# A helical minibinder against an alphaproteobacterial thioesterase

The most distinctive residue of this site is a tryptophan near the N terminus of the target, a thioesterase from Alphaproteobacteria. A 92-residue minibinder lies against its indole ring and extends across a target helix and several strands.

Target sequence: MTWNSGRRQVQGGAASAQTDGQSVHGQSMHDQPVHGQPVHDLHIPLRPGLDAVPAAPLNIHQATVLPEWIDYNGHLNMAYYVLMFDNATDRFFDLIDLGRDYVQRQNHSAFVLETHVTYQQEVALDDSLRFTFQLIDADEKRLHYYFEMFHATQNYLASTSEQIALHVDLDARSSVPFPEAMKQRIDCVLAAHASLPQPDGIGRSIGIRRRARPQR

Starting binder: MSEEERRREEERERDPHYQYLRVLAFAIADLIDIARNTEDLEELEWIFRAIASNLAMAAMVGEKYPESLDDLRETFEEARRRLEELRRARRQ

A model of the two together, with the target as the first chain:
């Protein structure tokens, strides 16, 4: 099996990986009836204008736990937490015009290079999940951001994902700065989120935390 | 092309585990393409870790598809060799 040839001819970049629609119809909001949930079926808000980005974490994505994601112990397979965060990342990329149209026209994309996922509380088959997003930082070619996954009706925090992504030119096979218009959209989101408290888990290394022994 | 091969291929394409494995494989293919070209050691170290992370996820969802996993492991080994090559060149 040759993954490279199929990938190059259809689309570049992990963020724009094909989810469905390649066999029959082009992607449309009304043409996605099956379990491969298209971005638009979940009633995710349309991309706001630059002045509409709230000074609050964004409700960026929704999902339902599918039976195929459950392991033989009845638990959600860890990889599918990551898949759901990848889908949420696609919603953020759409917000800043780094989505499918951009990738197809320019053959540029963004790759998630590092992710730190925490598993706070289990979720079950058919649970409805909602995702919030906060932009933490950005430079000329990188994005640093944070997701929280909540059980949508019980409102407990189920999981978190801290990510860093790199903008790349797939023709030149190198990292490149964001286009000016895209950088302006990124800066708008960053400015809107600048007053938000930094999430507790940002930058935390994995380790065994030991209780300090009291003096005396 | 046999009817049995066509049926087997159709079952695989509907398997959510294979669907996600395919997404991970495309990500790894794009990452190795950048890794082959970059002369930036810090960037290559990040890309190598990203390939490793995607391969780990692929192993979790792709246990039914060992040949596909072997292909991805070869890509990881290529990335590792490229990183070692660039590290050696920087020490010169």
């Amino acid at each position: 099996m040759t993954w490279n040839s199929g990938r190059r001819q259809v689309q570049g970049g992990a963020a724009s990986a094909q989810t469905d629609g390649q066999s029959v119809h082009g992607q449309s909001m009304h043409d996605q009836p099956v379990h491969g949930q298209p971005v638009h079926d979940l009633h995710i808000p349309l991309r706001p204008g630059l002045d509409a980005v709230p000074a609050a974490p964004l409700n960026i994505h929704q999902a339902t736990v599918l039976p195929e994601w459950i392991d033989y112990n009845g638990h959600l397979n860890m990889a599918y937490y990551v898949l759901m965060f990848d889908n949420a990342t696609d919603r953020f990329f759409d917000l800043i015009d780094l989505g499918r149209d951009y990738v197809q026209r320019q053959n540029h994309s963004a790759f998630v290079l590092e992710t730190h996922v925490t598993y706070q509380q289990e979720v079950a088959l058919d649970d409805s999940l909602r995702f919030t997003f906060q932009l933490i930082d950005a430079d000329e070619k990188r994005l640093h951001y944070y997701f929280e996954m909540f059980h949508a009706t019980q409102n407990y925090l189920a999981s978190t994902s801290e990510q860093i992504a790199l903008h790349v030119d797939l023709d030149a096979r190198s990292s490149v700065p964001f286009p000016e218009a895209m950088k302006q959209r990124i800066d708008c989101v960053l400015a809107a989120h600048a007053s938000l408290p930094q999430p507790d888990g940002i930058g935390r290394s994995i380790g065994i935390r030991r209780r300090a022994r009291p003096q005396r | 092309m046999s009817e049995e091969e066509r049926r087997r291929e159709e079952e695989r394409e509907r398997d959510p585990h294979y669907q996600y494995l395919r997404v991970l494989a495309f990500a790894i293919a794009d990452l190795i393409d950048i890794a082959r070209n970059t002369e930036d050691l810090e960037e290559l170290e990040w890309i190598f870790r990203a390939i490793a992370s995607n391969l780990a996820m692929a192993a979790m969802v792709g246990e039914k598809y060992p040949e596909s996993l072997d292909d991805l492991r070869e890509t990881f080994e290529e990335a590792r060799r490229r990183l070692e090559e660039l590290r050696r060149a920087r020490r010169q």

All structures and effects on binding here are computed, so they are plausible estimates rather than measurements.

At the start, binder helix 2 meets the target's Trp3, while helices 2 and 3 together cover its Met78 to Leu83 helix and its strands around Phe111 and Leu113. Each mutant is built on the best design so far, the incumbent, and compared with it.

## Around the target's Tyr80

The first mutant has methionine in place of Arg12, glutamine in place of Tyr20 and glutamate in place of Asp33, and is predicted to bind worse. The binder's Tyr20 lies against target Ala79, Tyr80 and Leu83 and hydrogen-bonds to the Leu83 backbone. Asp33 meets target Arg173, while Arg12, on helix 1, only grazes target Met1. The mutant cannot be placed reliably, so the lost ring is only a suspect.

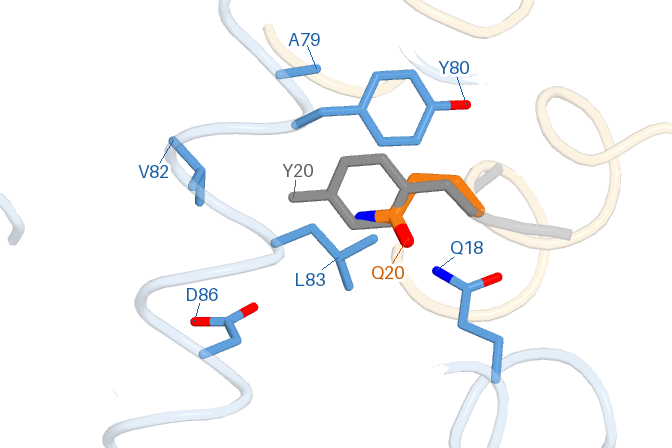
Glutamine in place of Tyr20 near target Ala79, Tyr80 and Leu83, with the old side chain gray, the new one orange and target residues blue. The close-ups each come from a single predicted structure, whose polar contacts are dashed; the text follows the consensus of the predictions, so the two can differ.

With isoleucine in place of Tyr20, methionine in place of Phe26 and tyrosine in place of Val61, predicted binding is far weaker. In the incumbent, Phe26 rests on target Arg7, and Val61, on helix 3, on target Tyr80. Three packing positions change together, and no dependable complex emerges.

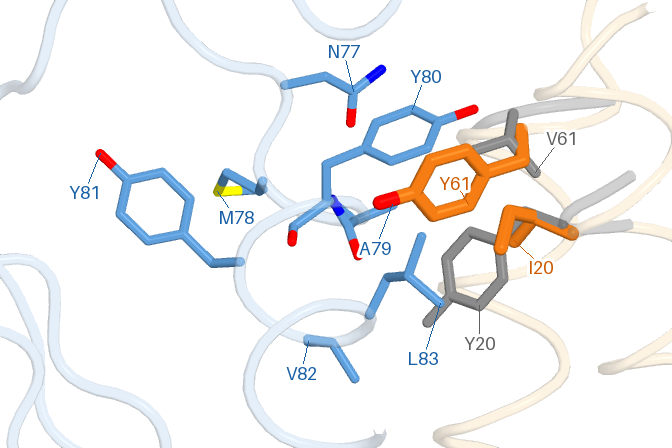
Isoleucine in place of Tyr20 and tyrosine in place of Val61, overlaid on the incumbent's pose beside target Ala79, Tyr80 and Leu83.

Isoleucine in place of Tyr20, by itself, scores far below the incumbent. Its binding mode is uncertain, but a short, branched side chain presumably cannot span the same three target residues, and it has no hydroxyl to offer the backbone.

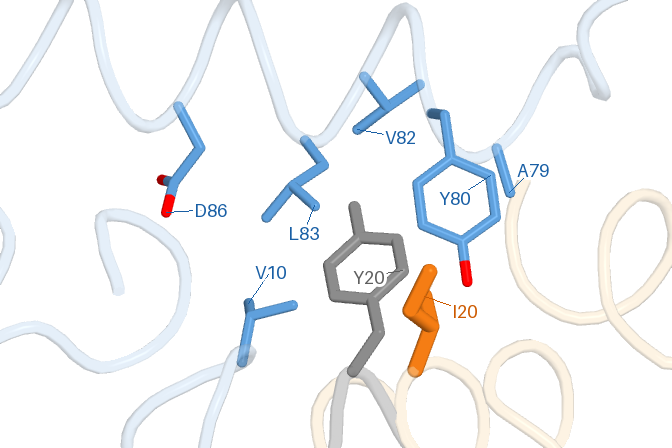
Isoleucine in place of Tyr20, with target Ala79, Tyr80 and Leu83.

Alanine in place of Val61 is computed to be unfavorable. Trimming two methyl groups probably removes packing against the target's Tyr80 ring, though there is no trustworthy pose to confirm it.

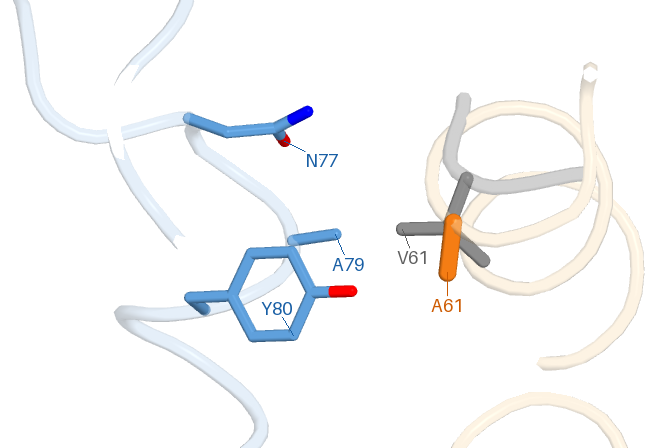
Alanine in place of Val61, beside target Asn77, Ala79 and Tyr80.

A mutant with tryptophan in place of His17 is predicted to bind more weakly. The histidine, early in helix 2, both touches target Tyr80 and hydrogen-bonds to it. The larger indole may be unable to keep that geometry, although its own contacts are unresolved.

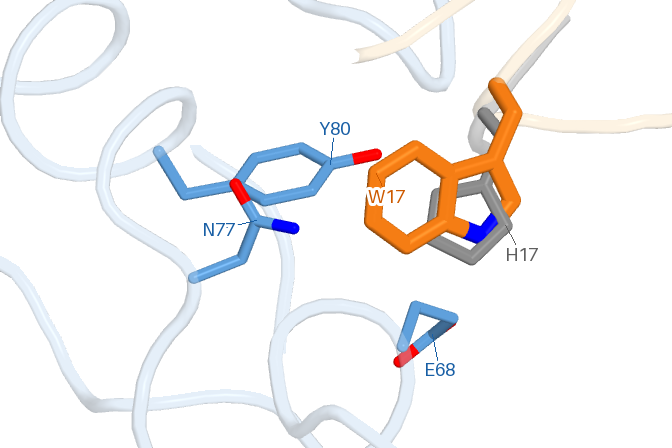
Tryptophan in place of His17, near target Glu68, Asn77 and Tyr80.

## The target's N terminus and the wider face

Leucine in place of Ala29 is predicted to bind more tightly, and this mutant becomes the incumbent. The alanine, on helix 2, scarcely reaches target Asn4, whereas leucine lies against target Trp3 and Arg7, plausibly filling a gap with nonpolar surface. The binder also shifts, so that its Trp46 hydrogen-bonds to target Glu114 and its Leu72 meets Trp3.

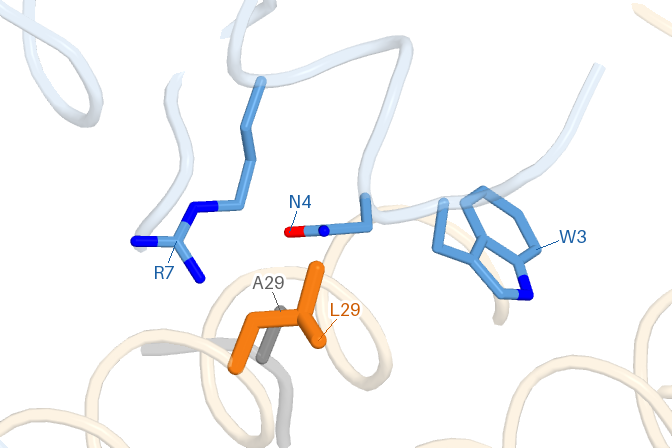
Leucine in place of Ala29, with target Trp3, Asn4 and Arg7.

Methionine in place of Gln19, serine in place of Ile47 and methionine in place of Val61 are together predicted to be strongly deleterious. Gln19 has no consistent partner and Ile47 only brushes target Leu113. Methionine may fit poorly against target Tyr80, or serine may loosen the binder's own core; without a credible pose, the cause stays open.

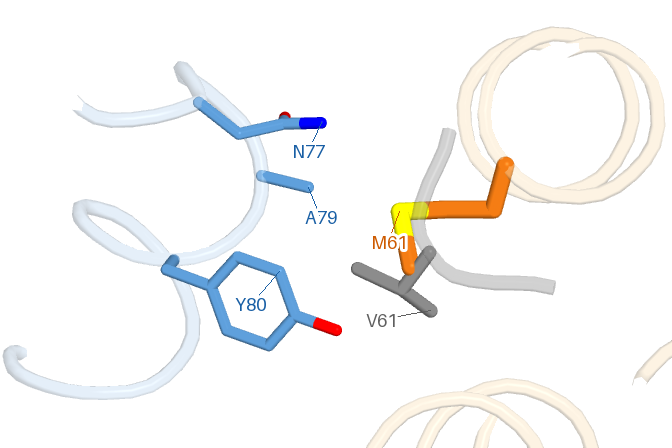
Methionine in place of Val61, beside target Asn77, Ala79 and Tyr80.

The next mutant carries glutamate in place of Ile34, glutamate in place of Asn37 and aspartate in place of Glu43, and scores far below the incumbent. Ile34 nestles among target Phe111, Val168 and Arg173, and Asn37 hydrogen-bonds to the target backbone at Ala172 and Arg173. Glu43 forms a salt bridge with target Lys141 and a hydrogen bond with Ser175. The new contacts are unclear, but burying a charge at 34 is likely costly, and aspartate at 43 may fall short of its partners.

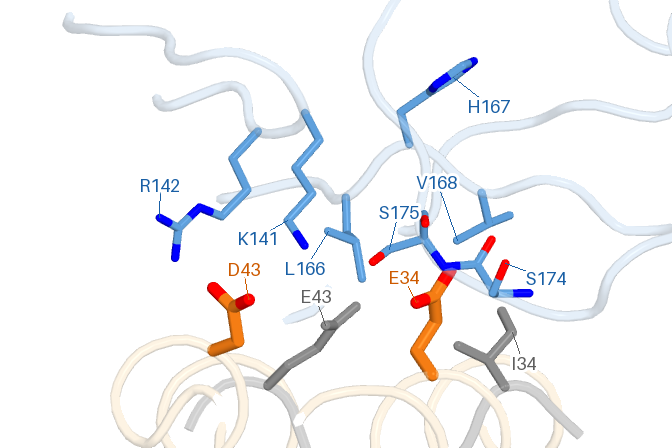
Glutamate in place of Ile34 and aspartate in place of Glu43, overlaid on the incumbent's pose near target Lys141, Val168 and Ser175.

Predicted binding is much worse with glutamate in place of Leu29, valine in place of Asp30 and valine in place of Leu31. This removes the leucine from target Trp3 and alters two residues that cover target Phe111, leaving no convincing complex. Adjacent valines may also destabilize helix 2.

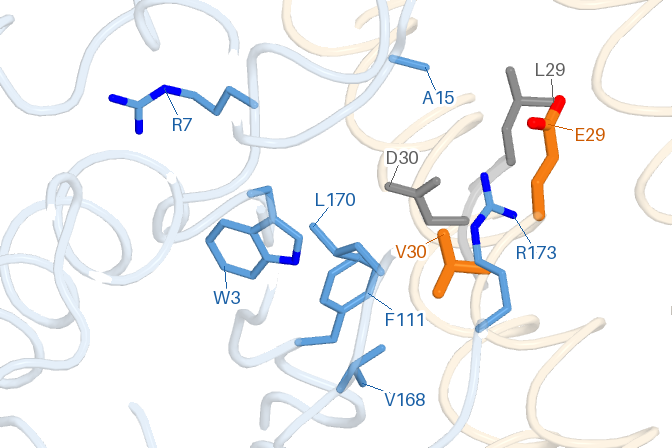
Valine in place of Asp30 and glutamate in place of Leu29, with target Trp3, Arg7 and Phe111.

## Binder helices 3 and 4

Tryptophan in place of Ala50, leucine in place of Met57 and histidine in place of Asp71 are computed to be highly unfavorable as a set. Ala50 faces target Leu113, Met57 touches target Val82, and Asp71, on helix 4, hydrogen-bonds to the target's Trp3 backbone. The mutant has no well-defined placement; crowding at 50 and a lost hydrogen bond at 71 are both possible.

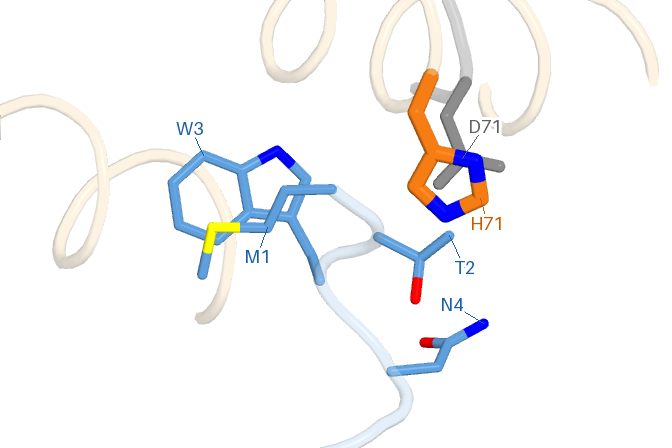
Histidine in place of Asp71, beside target Met1 through Asn4.

On its own, leucine in place of Met57 is predicted to be beneficial, and it is carried forward. Leucine keeps the contact with target Val82 and adds Ala79, while binder Tyr20 regains its hydrogen bond to the target's Leu83 backbone. The branched side chain seems to suit this nonpolar surface, which points to position 50, 71 or both as the previous mutant's trouble.

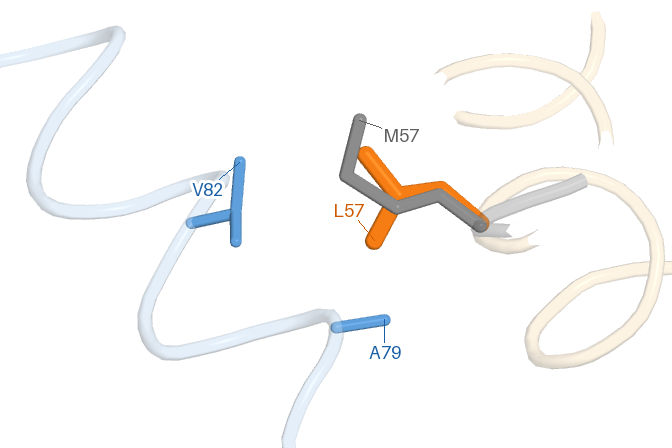
Leucine in place of Met57, with target Ala79 and Val82.

## Binder helix 2 and the target's charged residues

Valine in place of Tyr20 is predicted to bind far more weakly. In this incumbent the tyrosine also hydrogen-bonds to target Asp86. Like isoleucine, valine yields no reliable pose, presumably because it lacks both reach and a hydroxyl.

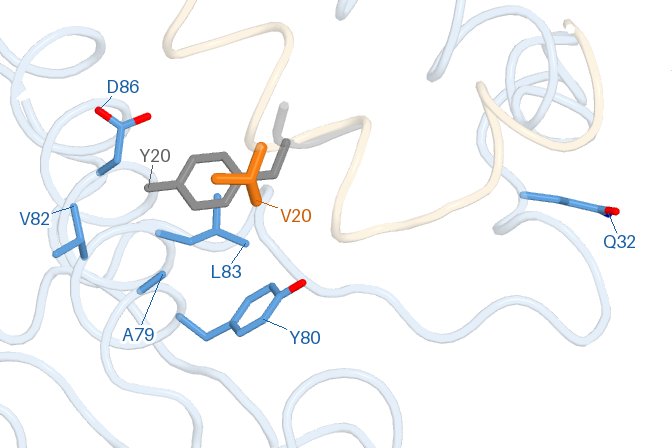
Valine in place of Tyr20, near target Tyr80, Leu83 and Asp86.

Arginine in place of Phe26 is predicted to be neutral, so the incumbent stays. The phenyl ring touches target Trp3, Gly6 and Arg7; arginine keeps only Arg7, bringing like charges together. The pose shifts, and binder Tyr18, Leu21 and Ser68 lose contacts with Trp3. These losses do not explain the unchanged outcome.

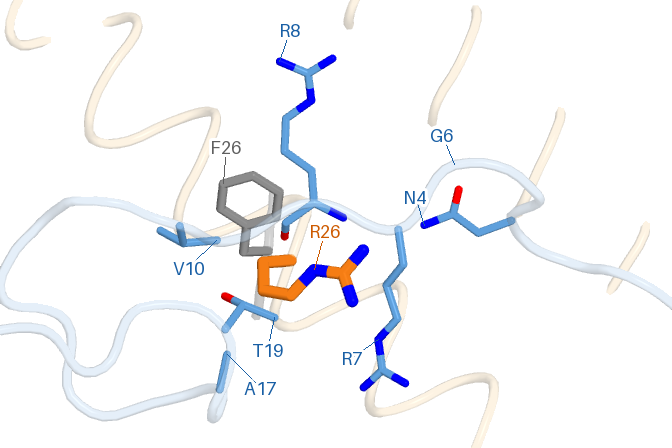
Arginine in place of Phe26, near target Gly6, Arg7 and Arg8.

With serine in place of Asp33, aspartate in place of Asn37 and methionine in place of Asp71, the design scores below the incumbent. Position 33 trades salt bridges with target Arg7 and Arg173 for a hydrogen bond to Arg173. Asp37 gains a salt bridge to that arginine but gives up the backbone hydrogen bond, and Met71 touches target Trp3 without bonding to its backbone. Binder Phe26 and Met60 also part from target Arg7 and Met78, respectively. The backbone bonds may matter, but no mutation is isolated.

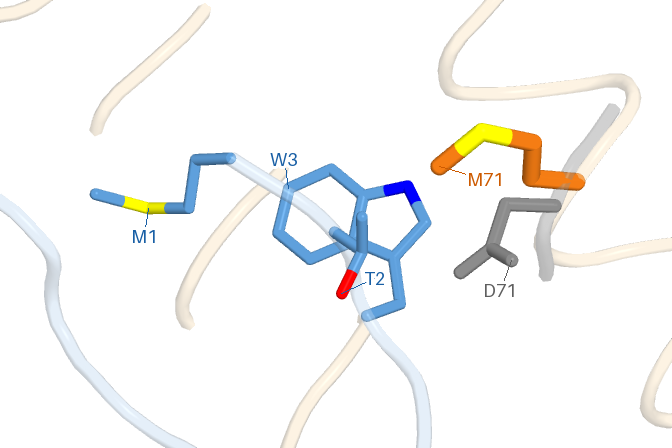
Methionine in place of Asp71, beside target Met1, Thr2 and Trp3.

A mutant with lysine in place of Val23, asparagine in place of Ala27 and alanine in place of Asp33 is predicted to bind better, and all three are kept. Where valine touches target Gln27, lysine forms a salt bridge with target Asp86. Position 27 still only skims target Phe111, and Ala33 stays against target Arg173 without the former salt bridges. As the binder resettles, Tyr20 exchanges its bond to Asp86 for one to the target's Ala79 backbone, and Asn37 adds one to the target's Ala172 backbone. The new charge pair is an attractive explanation, but the credit belongs to the set.

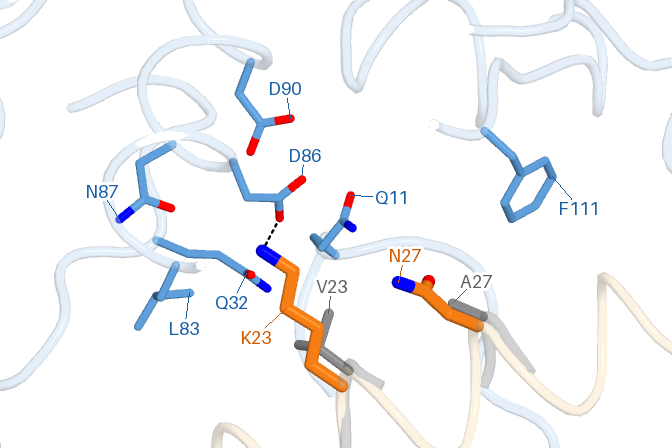
Lysine in place of Val23 and asparagine in place of Ala27, with target Asp86, Asp90 and Phe111.

## The whole interface

That last mutant is the best overall, with a confidently modelled interface and far better predicted binding than the start. It carries Lys23, Asn27, Leu29, Ala33 and Leu57.

Final binder: MSEEERRREEERERDPHYQYLRKLAFNILDLIAIARNTEDLEELEWIFRAIASNLALAAMVGEKYPESLDDLRETFEEARRRLEELRRARRQ

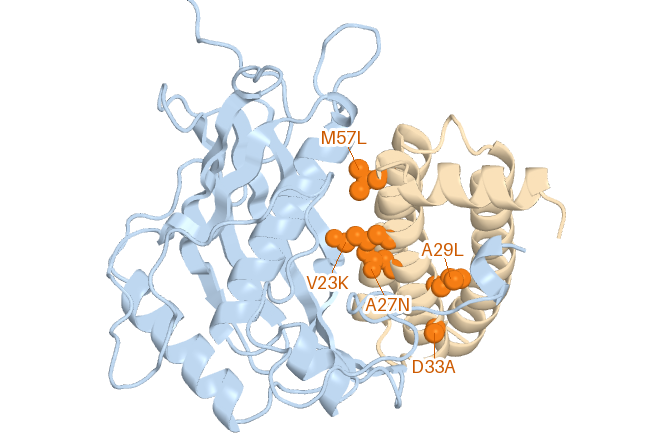
The final complex, with the target pale blue, the binder pale orange and side chains that differ from the start as orange spheres.

Against the target's Tyr80 helix, the predictions favor tyrosine at binder position 20, histidine over tryptophan at 17, valine over alanine at 61 and leucine over methionine at 57. Beside target Trp3, they favor a leucine-sized nonpolar residue at 29, while 26 tolerates arginine.

Less directly, combined mutations support a lysine at 23 facing target Asp86, nonpolar residues at 31 and 34 over target Phe111, glutamate at 43, a small residue at 50, and Asn37 and Asp71 as partners for the target backbone. An acid at 33 appears dispensable. The predictions argue against charge at 29 or 34, tentatively, and most clearly against a short, branched side chain in place of Tyr20.